# Editing a nanobody against a kinesin light chain

The surface covered by this nanobody was mostly helical, with leucine, isoleucine, methionine and aromatic side chains set among asparagines, serines and glutamines, and an acidic loop at one edge. It belonged to a kinesin light chain from Pleosporales, of which the sequence here may be a single domain. All structures and binding effects below were computed, and would need confirming by experiment.

Target: MALYSNGQYKAAEKLDVEVMKARKRVLGDEHPNTLFSMNNLASTYSSQGLWGKAKELQVQVMEARKRVLSDEHPYTLISMNNLAFTLQSQARHEEALALMVHSTQS

Starting nanobody: QVQLQESGGGLVQAGGSLRLSCAASGSIFRRDLMGWYRQAPGKEREFVATILWTGNAYYADSVKGRFTISRDNAKNTVYLQMNSLKPEDTAVYYCAVHRTNGGYGLIEDEYWGQGTQVTVSS

The predicted pose of the binder on its target:
Amino acid sequence: MALYSNGQYKAAEKLDVEVMKARKRVLGDEHPNTLFSMNNLASTYSSQGLWGKAKELQVQVMEARKRVLSDEHPYTLISMNNLAFTLQSQARHEEALALMVHSTQS
Amino acid sequence: QVQLQESGGGLVQAGGSLRLSCAASGSIFRRDLMGWYRQAPGKEREFVATILWTGNAYYADSVKGRFTISRDNAKNTVYLQMNSLKPEDTAVYYCAVHRTNGGYGLIEDEYWGQGTQVTVSS
Repeated sequence: MALYSNGQYKAAEKLDVEVMKARKRVLGDEHPNTLFSMNNLASTYSSQGLWGKAKELQVQVMEARKRVLSDEHPYTLISMNNLAFTLQSQARHEEALALMVHSTQS
Repeated sequence: QVQLQESGGGLVQAGGSLRLSCAASGSIFRRDLMGWYRQAPGKEREFVATILWTGNAYYADSVKGRFTISRDNAKNTVYLQMNSLKPEDTAVYYCAVHRTNGGYGLIEDEYWGQGTQVTVSS
């Protein structure tokens, strides 16, 4: 938790990746604790503005929850909602970059 | 912190319609998942419908084509329009809000209304 303050994102990312990899090996890709670790890493990427990396993990979590729980399970629905937020943030960022490129070319 | 008030339930003949409302008070976040559940006597509570903040709606198979969920974000209110009602729809209908802890993780808080009775007579 405290690892997210004052530019400590790289240390938090490294820890999150190590935890996720260990849980994948020990528990499997679709185990609830593995999915929790993937959500934590996605949150770390979102804090850095790395929307594409966050999206990649969130899609994997959402698809796993659809298979294990159901499309209608609250955790699956939350995953869909969180992914919608990330896609919107990515689209706004890409739109802003496109405007910057256009401005420098005019 | 979040209080939910359902209204609009009642007794209706098979084939009839009802519109349920759920007004939320307190702090509601855009990431909060709002939806409807129902519980018939002797049965477990089951999912009915949910609506994402983006406007996309999802329904249980048993109600698709008959029920419509909608949301008024300015009023923090969700609605459930129930058409072509069947005796099997008889239940207490609950509004629910599911909240995460601010990340993409687990649901940390669940808020439920007290429920509104819907009775469909044959």

Numbering runs sequentially along each chain and follows no antibody scheme. Each step edited the parent sequence, meaning the best design up to that point. The starting nanobody could not be placed on the target with confidence.

## Step 1: R31F and L106K

For the variant with R31F in CDR1 and L106K in CDR3, predicted affinity declined. One edit removed a positive charge and the other added one, but neither parent nor variant had a reliable pose from which to explain the result. Both edits were dropped.

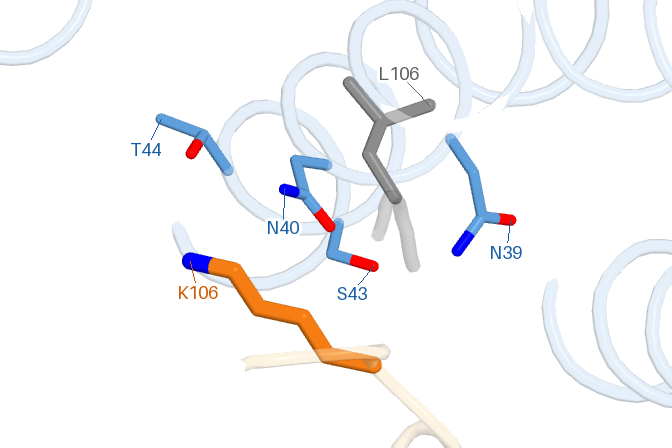
L106K near target Asn39, Asn40, Ser43 and Thr44, with the old binder laid onto the new pose (old side chain gray, new one orange, target residues blue). Only one of the repeated predictions is pictured each time, with dashes for its possible hydrogen bonds; a bond that most other predictions lack is treated as absent in the text.

## Step 2: R31L

Relative to the parent sequence, R31L made the modelled interaction weaker. The placement remained uncertain, but this lone edit suggested that arginine offered something a hydrophobic leucine could not. Arg31 stayed.

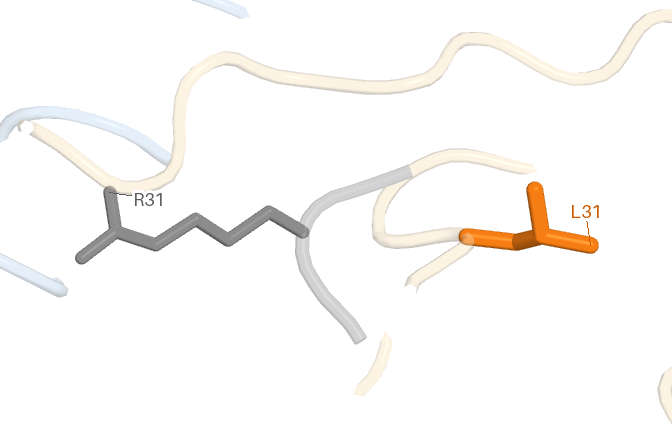
R31L, with the old binder laid onto the new pose and no target residue near enough to draw.

## Step 3: R31V and Y59Q

The variant pairing R31V with Y59Q in CDR2 was predicted to bind worse and was discarded. Again there were no trustworthy contacts to interpret, and the effects of shortening Arg31 and removing the Tyr59 ring could not be separated.

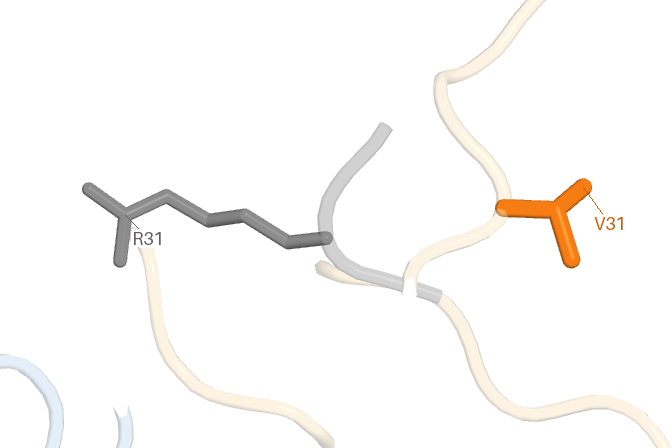
R31V, with the old binder laid onto the new pose and no target residue within drawing range.

## Step 4: W53Y and Y104F

With W53Y in CDR2 and Y104F in CDR3, computed affinity improved, and a credible pose emerged. The binder's Tyr53 lay against target Phe85 and Gln88, hydrogen-bonded to Gln88 and made a backbone hydrogen bond to Asn81. Tyrosine plausibly suited this mixed patch by offering both a ring and a hydroxyl. Phe104 only grazed target Leu15, although that did not rule out a contribution. Both edits were carried forward.

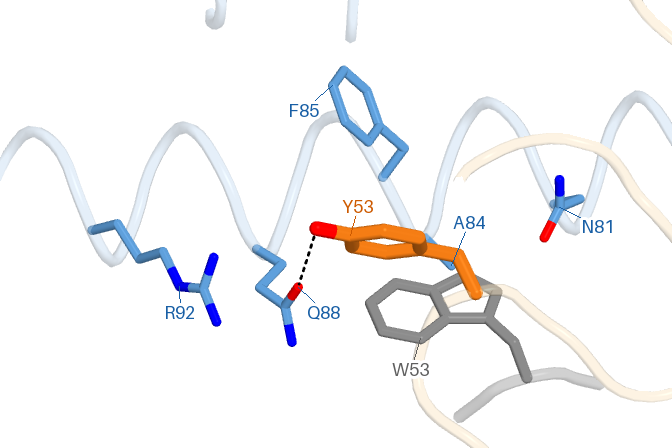
W53Y beside target Asn81, Ala84, Phe85, Gln88 and Arg92.

## Step 5: L33Q

L33Q in CDR1 made the predicted interaction far weaker than the parent's. The binder's Leu33 had rested on target Leu77, Ile78 and Asn81, and with glutamine the pose became unreliable. A polar amide was probably a poor partner for this largely aliphatic patch, so leucine was retained.

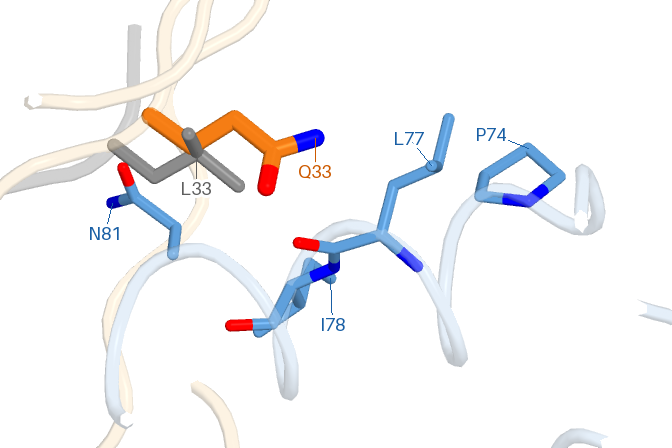
L33Q with target Pro74, Leu77, Ile78 and Asn81.

## Step 6: T54N

The T54N variant, altered in CDR2, was expected to bind better and became the parent sequence. Asparagine sat on target Ala84 just as threonine had, and the differences lay elsewhere. The binder's Tyr58 gained packing on target Leu77, and its His98 on Ile78, while Thr50 left Leu77 and Tyr53 lost its hydrogen bond to Gln88. Binder Asp61 also no longer lay close to the similarly charged target Glu72. The benefit may therefore have come from a resettling of the interface, with less repulsion.

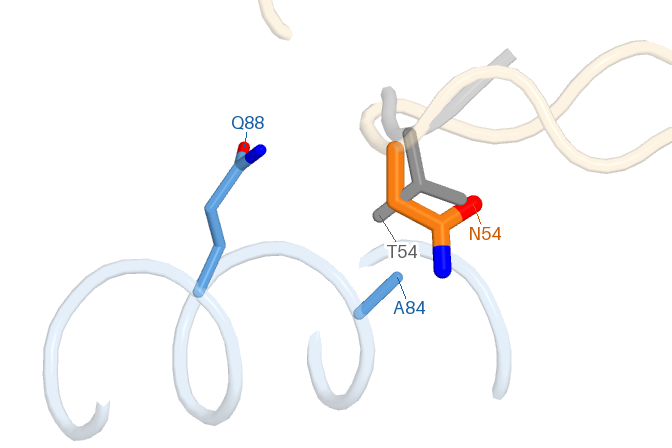
T54N next to target Ala84 and Gln88.

## Step 7: H98L and D109E

For the CDR3 pair H98L and D109E, predicted affinity rose. His98 had touched target Pro74 and Ile78, whereas Leu98 touched only Pro74, and neither acid at binder position 109 held a steady contact. Leucine may have matched the nonpolar proline ring better, but the contacts did not clearly account for the gain. The two edits were kept together.

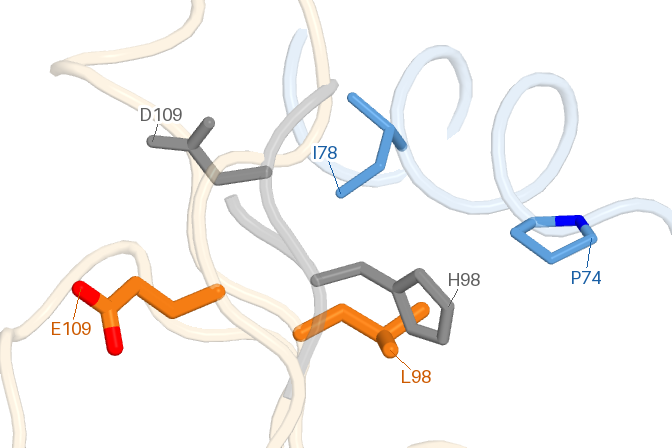
H98L and D109E, with target Pro74 and Ile78.

## Step 8: L52F

Compared with the parent sequence, L52F in CDR2 weakened the computed interaction sharply. Leu52 had fitted against target Met80, Asn81 and Ala84. Phenylalanine lay instead on Leu77, Ile78 and Asn81, the patch that the binder's Leu33 occupied in the parent. The ring was probably too bulky for the original site and displaced the binder. Separation of binder Arg30 from the positive target Arg92 did not compensate, and Leu52 stayed.

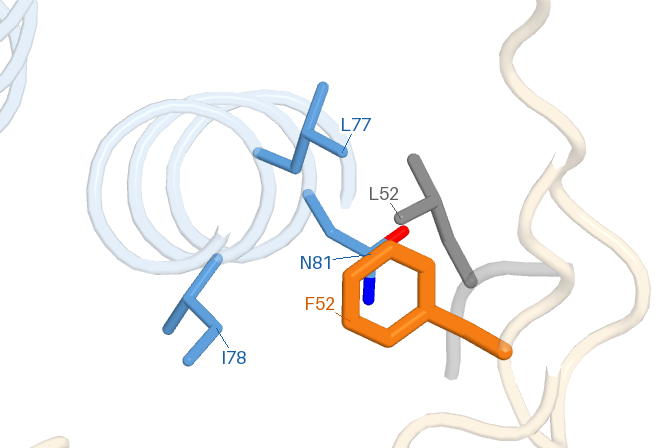
L52F near target Leu77, Ile78 and Asn81, with the old binder laid onto the new pose.

## Step 9: R31K and F104L

The variant carrying R31K and F104L bound worse in the prediction. Arg31 had packed on target Phe85, with a backbone hydrogen bond to Asn81 and another hydrogen bond to Asn82. Lysine preserved the charge but lost the Asn82 bond, perhaps for want of the guanidinium group. Phe104, by now against target Asn40 and Ser43, gave way to a leucine that reached only Asn40. Either loss could have mattered, despite relief of the Arg30 repulsion, and neither edit was kept.

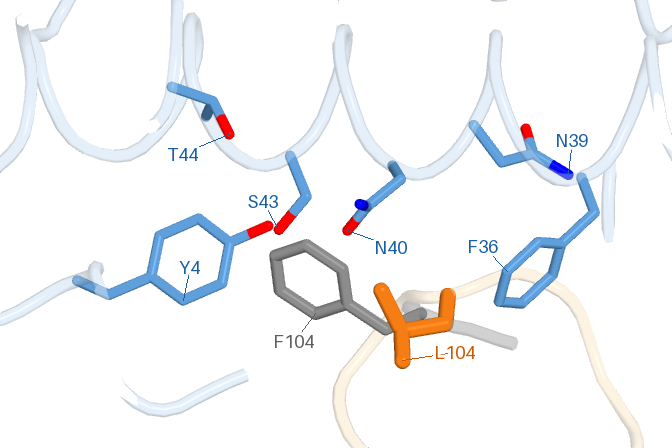
F104L among target Tyr4, Phe36, Asn39, Asn40, Ser43 and Thr44.

## Step 10: L33I and I107F

With L33I and the CDR3 edit I107F, modelled affinity fell steeply. In the parent, Leu33 covered target Leu77, Ile78 and Asn81, and Ile107 lay on Pro74 and Ile78. The variant had no dependable pose and was set aside. Both edits preserved hydrophobicity, so shape was the likelier problem, whether from the altered branching or the larger ring.

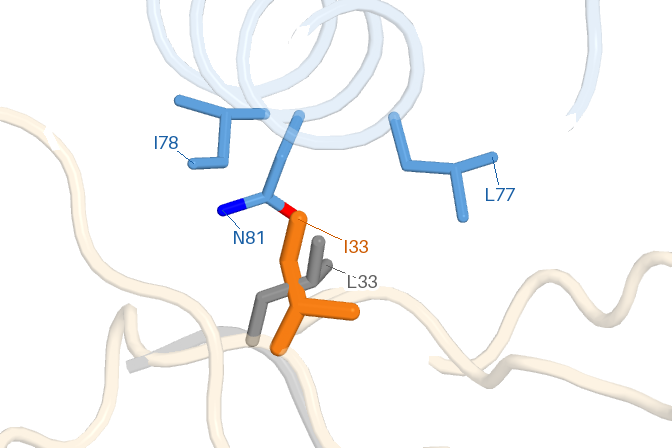
L33I against target Leu77, Ile78 and Asn81.

## Step 11: R31Y and Y58L

R31Y, together with Y58L in CDR2, left the predicted interaction much weaker than the parent's. Tyr31 merely brushed target Asn81, giving up arginine's hydrogen bonds and its packing on Phe85. The smaller Leu58 still met target Met80 but lost Leu77. Both sites thus offered less contact, and the parent sequence stood.

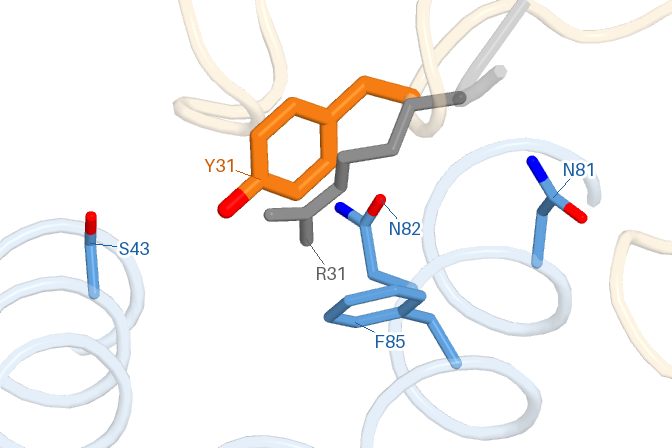
R31Y with target Ser43, Asn81, Asn82 and Phe85.

## Step 12: L33I and F104H

The variant combining L33I and F104H was computed to bind far worse and was dropped. Ile33 touched the same target residues as leucine had. His104 packed on and hydrogen-bonded to target Ser43 but lost Asn40. Burying a more polar ring may have cost more than the new bond returned, although L33I, present in both this step and step 10, was also suspect.

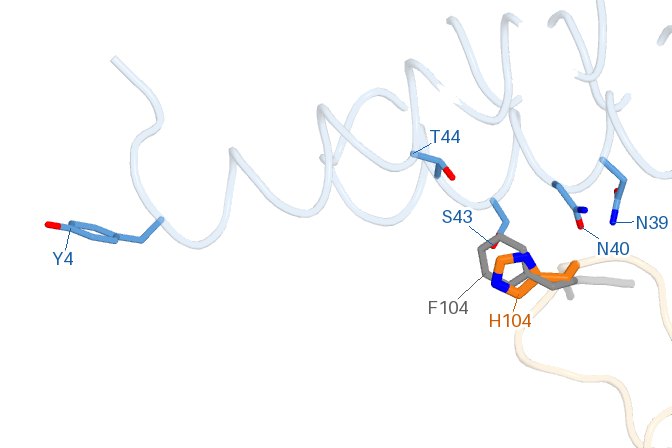
F104H near target Tyr4, Asn39, Asn40, Ser43 and Thr44.

## Step 13: N54E and F104Y

For N54E with F104Y, expected affinity dropped heavily, and the variant could not be confidently placed. The neutral Asn54 had rested on target Ala84 and Gln88, where a longer, charged glutamate may have fitted poorly. F104Y restored the starting hydroxyl to the ring that had packed on target Asn40 and Ser43. Either edit could have been responsible, and both were rejected.

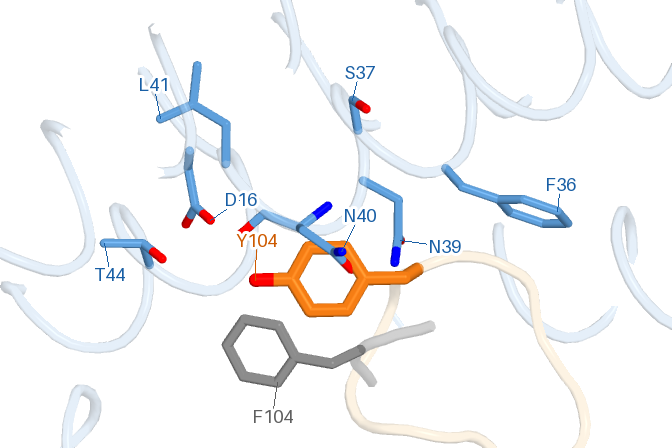
F104Y near target Asp16, Phe36, Ser37, Asn39, Asn40, Leu41 and Thr44, with the variant laid onto the earlier design's pose.

## Step 14: Y58L and T100V

Relative to the parent sequence, Y58L with T100V in CDR3 made the predicted interaction neither stronger nor weaker. Leu58 only skimmed target Leu77 and Met80, where tyrosine had packed, and Val100 sat on Ile78 as the similarly shaped threonine had. The binder's Leu106 gained packing on target Asn39 and a backbone hydrogen bond to Asn40, possibly offsetting the loss. The parent was retained, but the tolerance of Y58L here pointed toward R31Y as the larger problem in step 11.

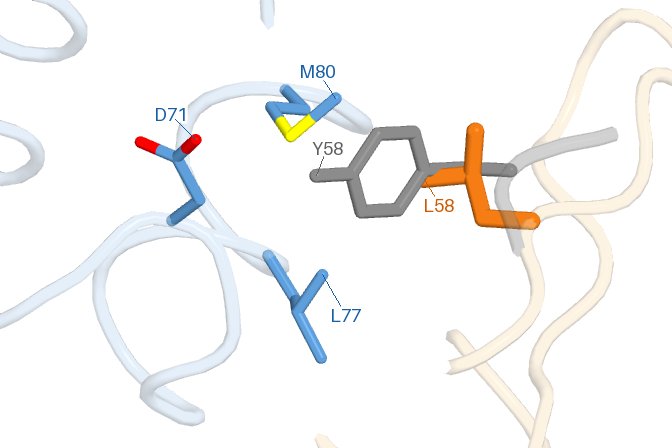
Y58L beside target Asp71, Leu77 and Met80.

## Step 15: R31Y and F104V

The R31Y and F104V variant was predicted to bind much worse and was not kept. Tyr31 again scarcely reached target Asn81, while Val104 lay on Phe36, Asn39 and Asn40 and lost Ser43. Binder Arg30 moved away from target Arg92, without rescuing the design. The result fitted a preference for Arg31, though valine may have shared the blame.

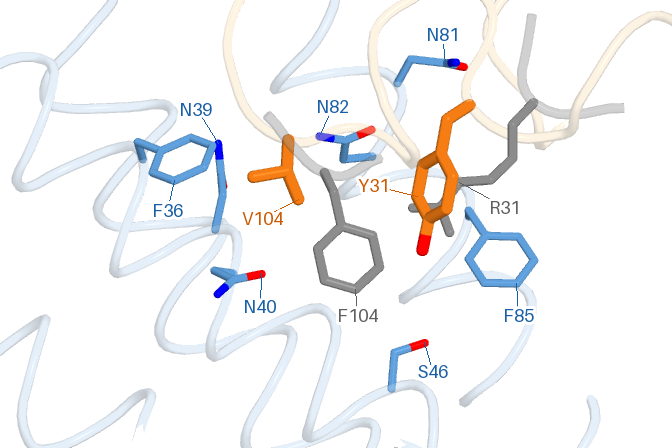
F104V and R31Y with target Phe36, Asn39, Asn40, Ser46, Asn81, Asn82 and Phe85.

## Step 16: I107L and E108K

With I107L and E108K in CDR3, computed affinity improved, and both edits were adopted. Leu107 kept isoleucine's contact with target Ile78 but exchanged Pro74 for Tyr75. Position 108 of the binder made no lasting contact with either charge. Meanwhile Phe104 gained packing on target Ala42, Ser46 and Gln58, suggesting that the loop had reseated, though which edit drove this was unresolved.

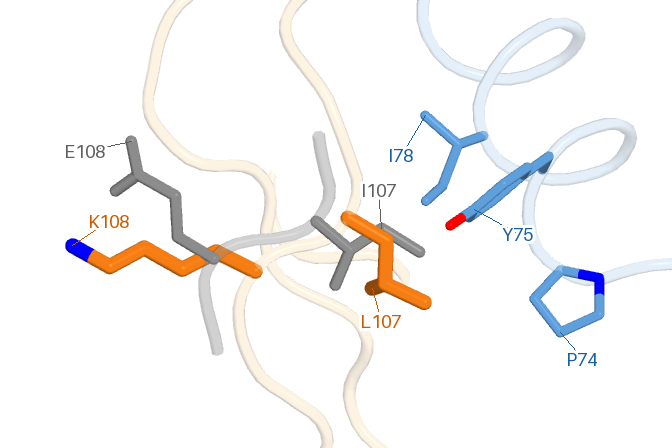
I107L and E108K, with target Pro74, Tyr75 and Ile78.

## The resulting design

The step 16 variant was the best overall, carrying W53Y, T54N, H98L, Y104F, I107L, E108K and D109E. It was predicted to bind far better than the starting nanobody, with moderate confidence in the interface.

Final nanobody: QVQLQESGGGLVQAGGSLRLSCAASGSIFRRDLMGWYRQAPGKEREFVATILYNGNAYYADSVKGRFTISRDNAKNTVYLQMNSLKPEDTAVYYCAVLRTNGGFGLLKEEYWGQGTQVTVSS

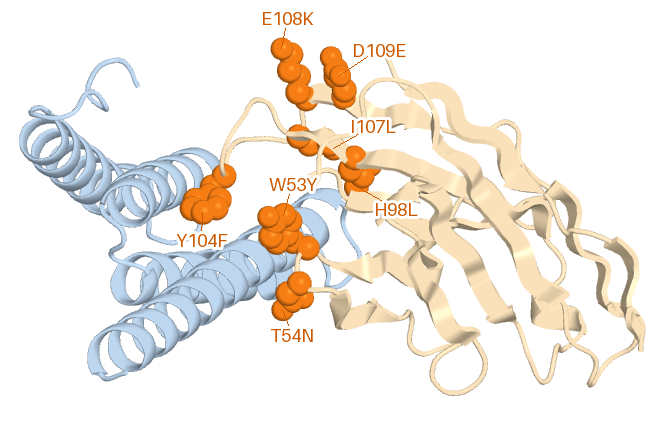
The final complex, with the target pale blue, the binder pale orange and side chains that differ from the start as orange spheres.

## What this target wants from a binder

The predictions favored aliphatic side chains along the target's hydrophobic stretch from Pro74 to Ala84. The binder's Leu33 covered Leu77 and Asn81, Leu52 covered Met80, Asn81 and Ala84, Leu98 met Pro74, and Leu107 met Tyr75 and Ile78. Binder Thr100 added packing on Ile78, while Tyr58 and framework Phe47 flanked Leu77.

Around target Asn81, Phe85 and Gln88, they favored residues able to combine packing with polar contacts. Binder Arg31 and Tyr53 both lay on Phe85 and made backbone hydrogen bonds to Asn81, with the neutral Asn54 alongside. At binder position 104 they favored phenylalanine, which finally lay among target Ala42, Ser43, Ser46, Gln58, Asn82 and Phe85 and made a backbone hydrogen bond to Asn39, while binder Leu106 covered Phe36.

The clearest things to avoid, each tested alone, were glutamine at binder position 33, phenylalanine at 52 and leucine at 31. Other replacements of Arg31 or Phe104, along with Ile33, Glu54 and Phe107, were disfavored only in pairs. Binder Arg30 remained near target Arg92, a possible repulsion, but every variant that relieved it was predicted to bind worse, so preserving the packing and hydrogen bonds appeared to matter more.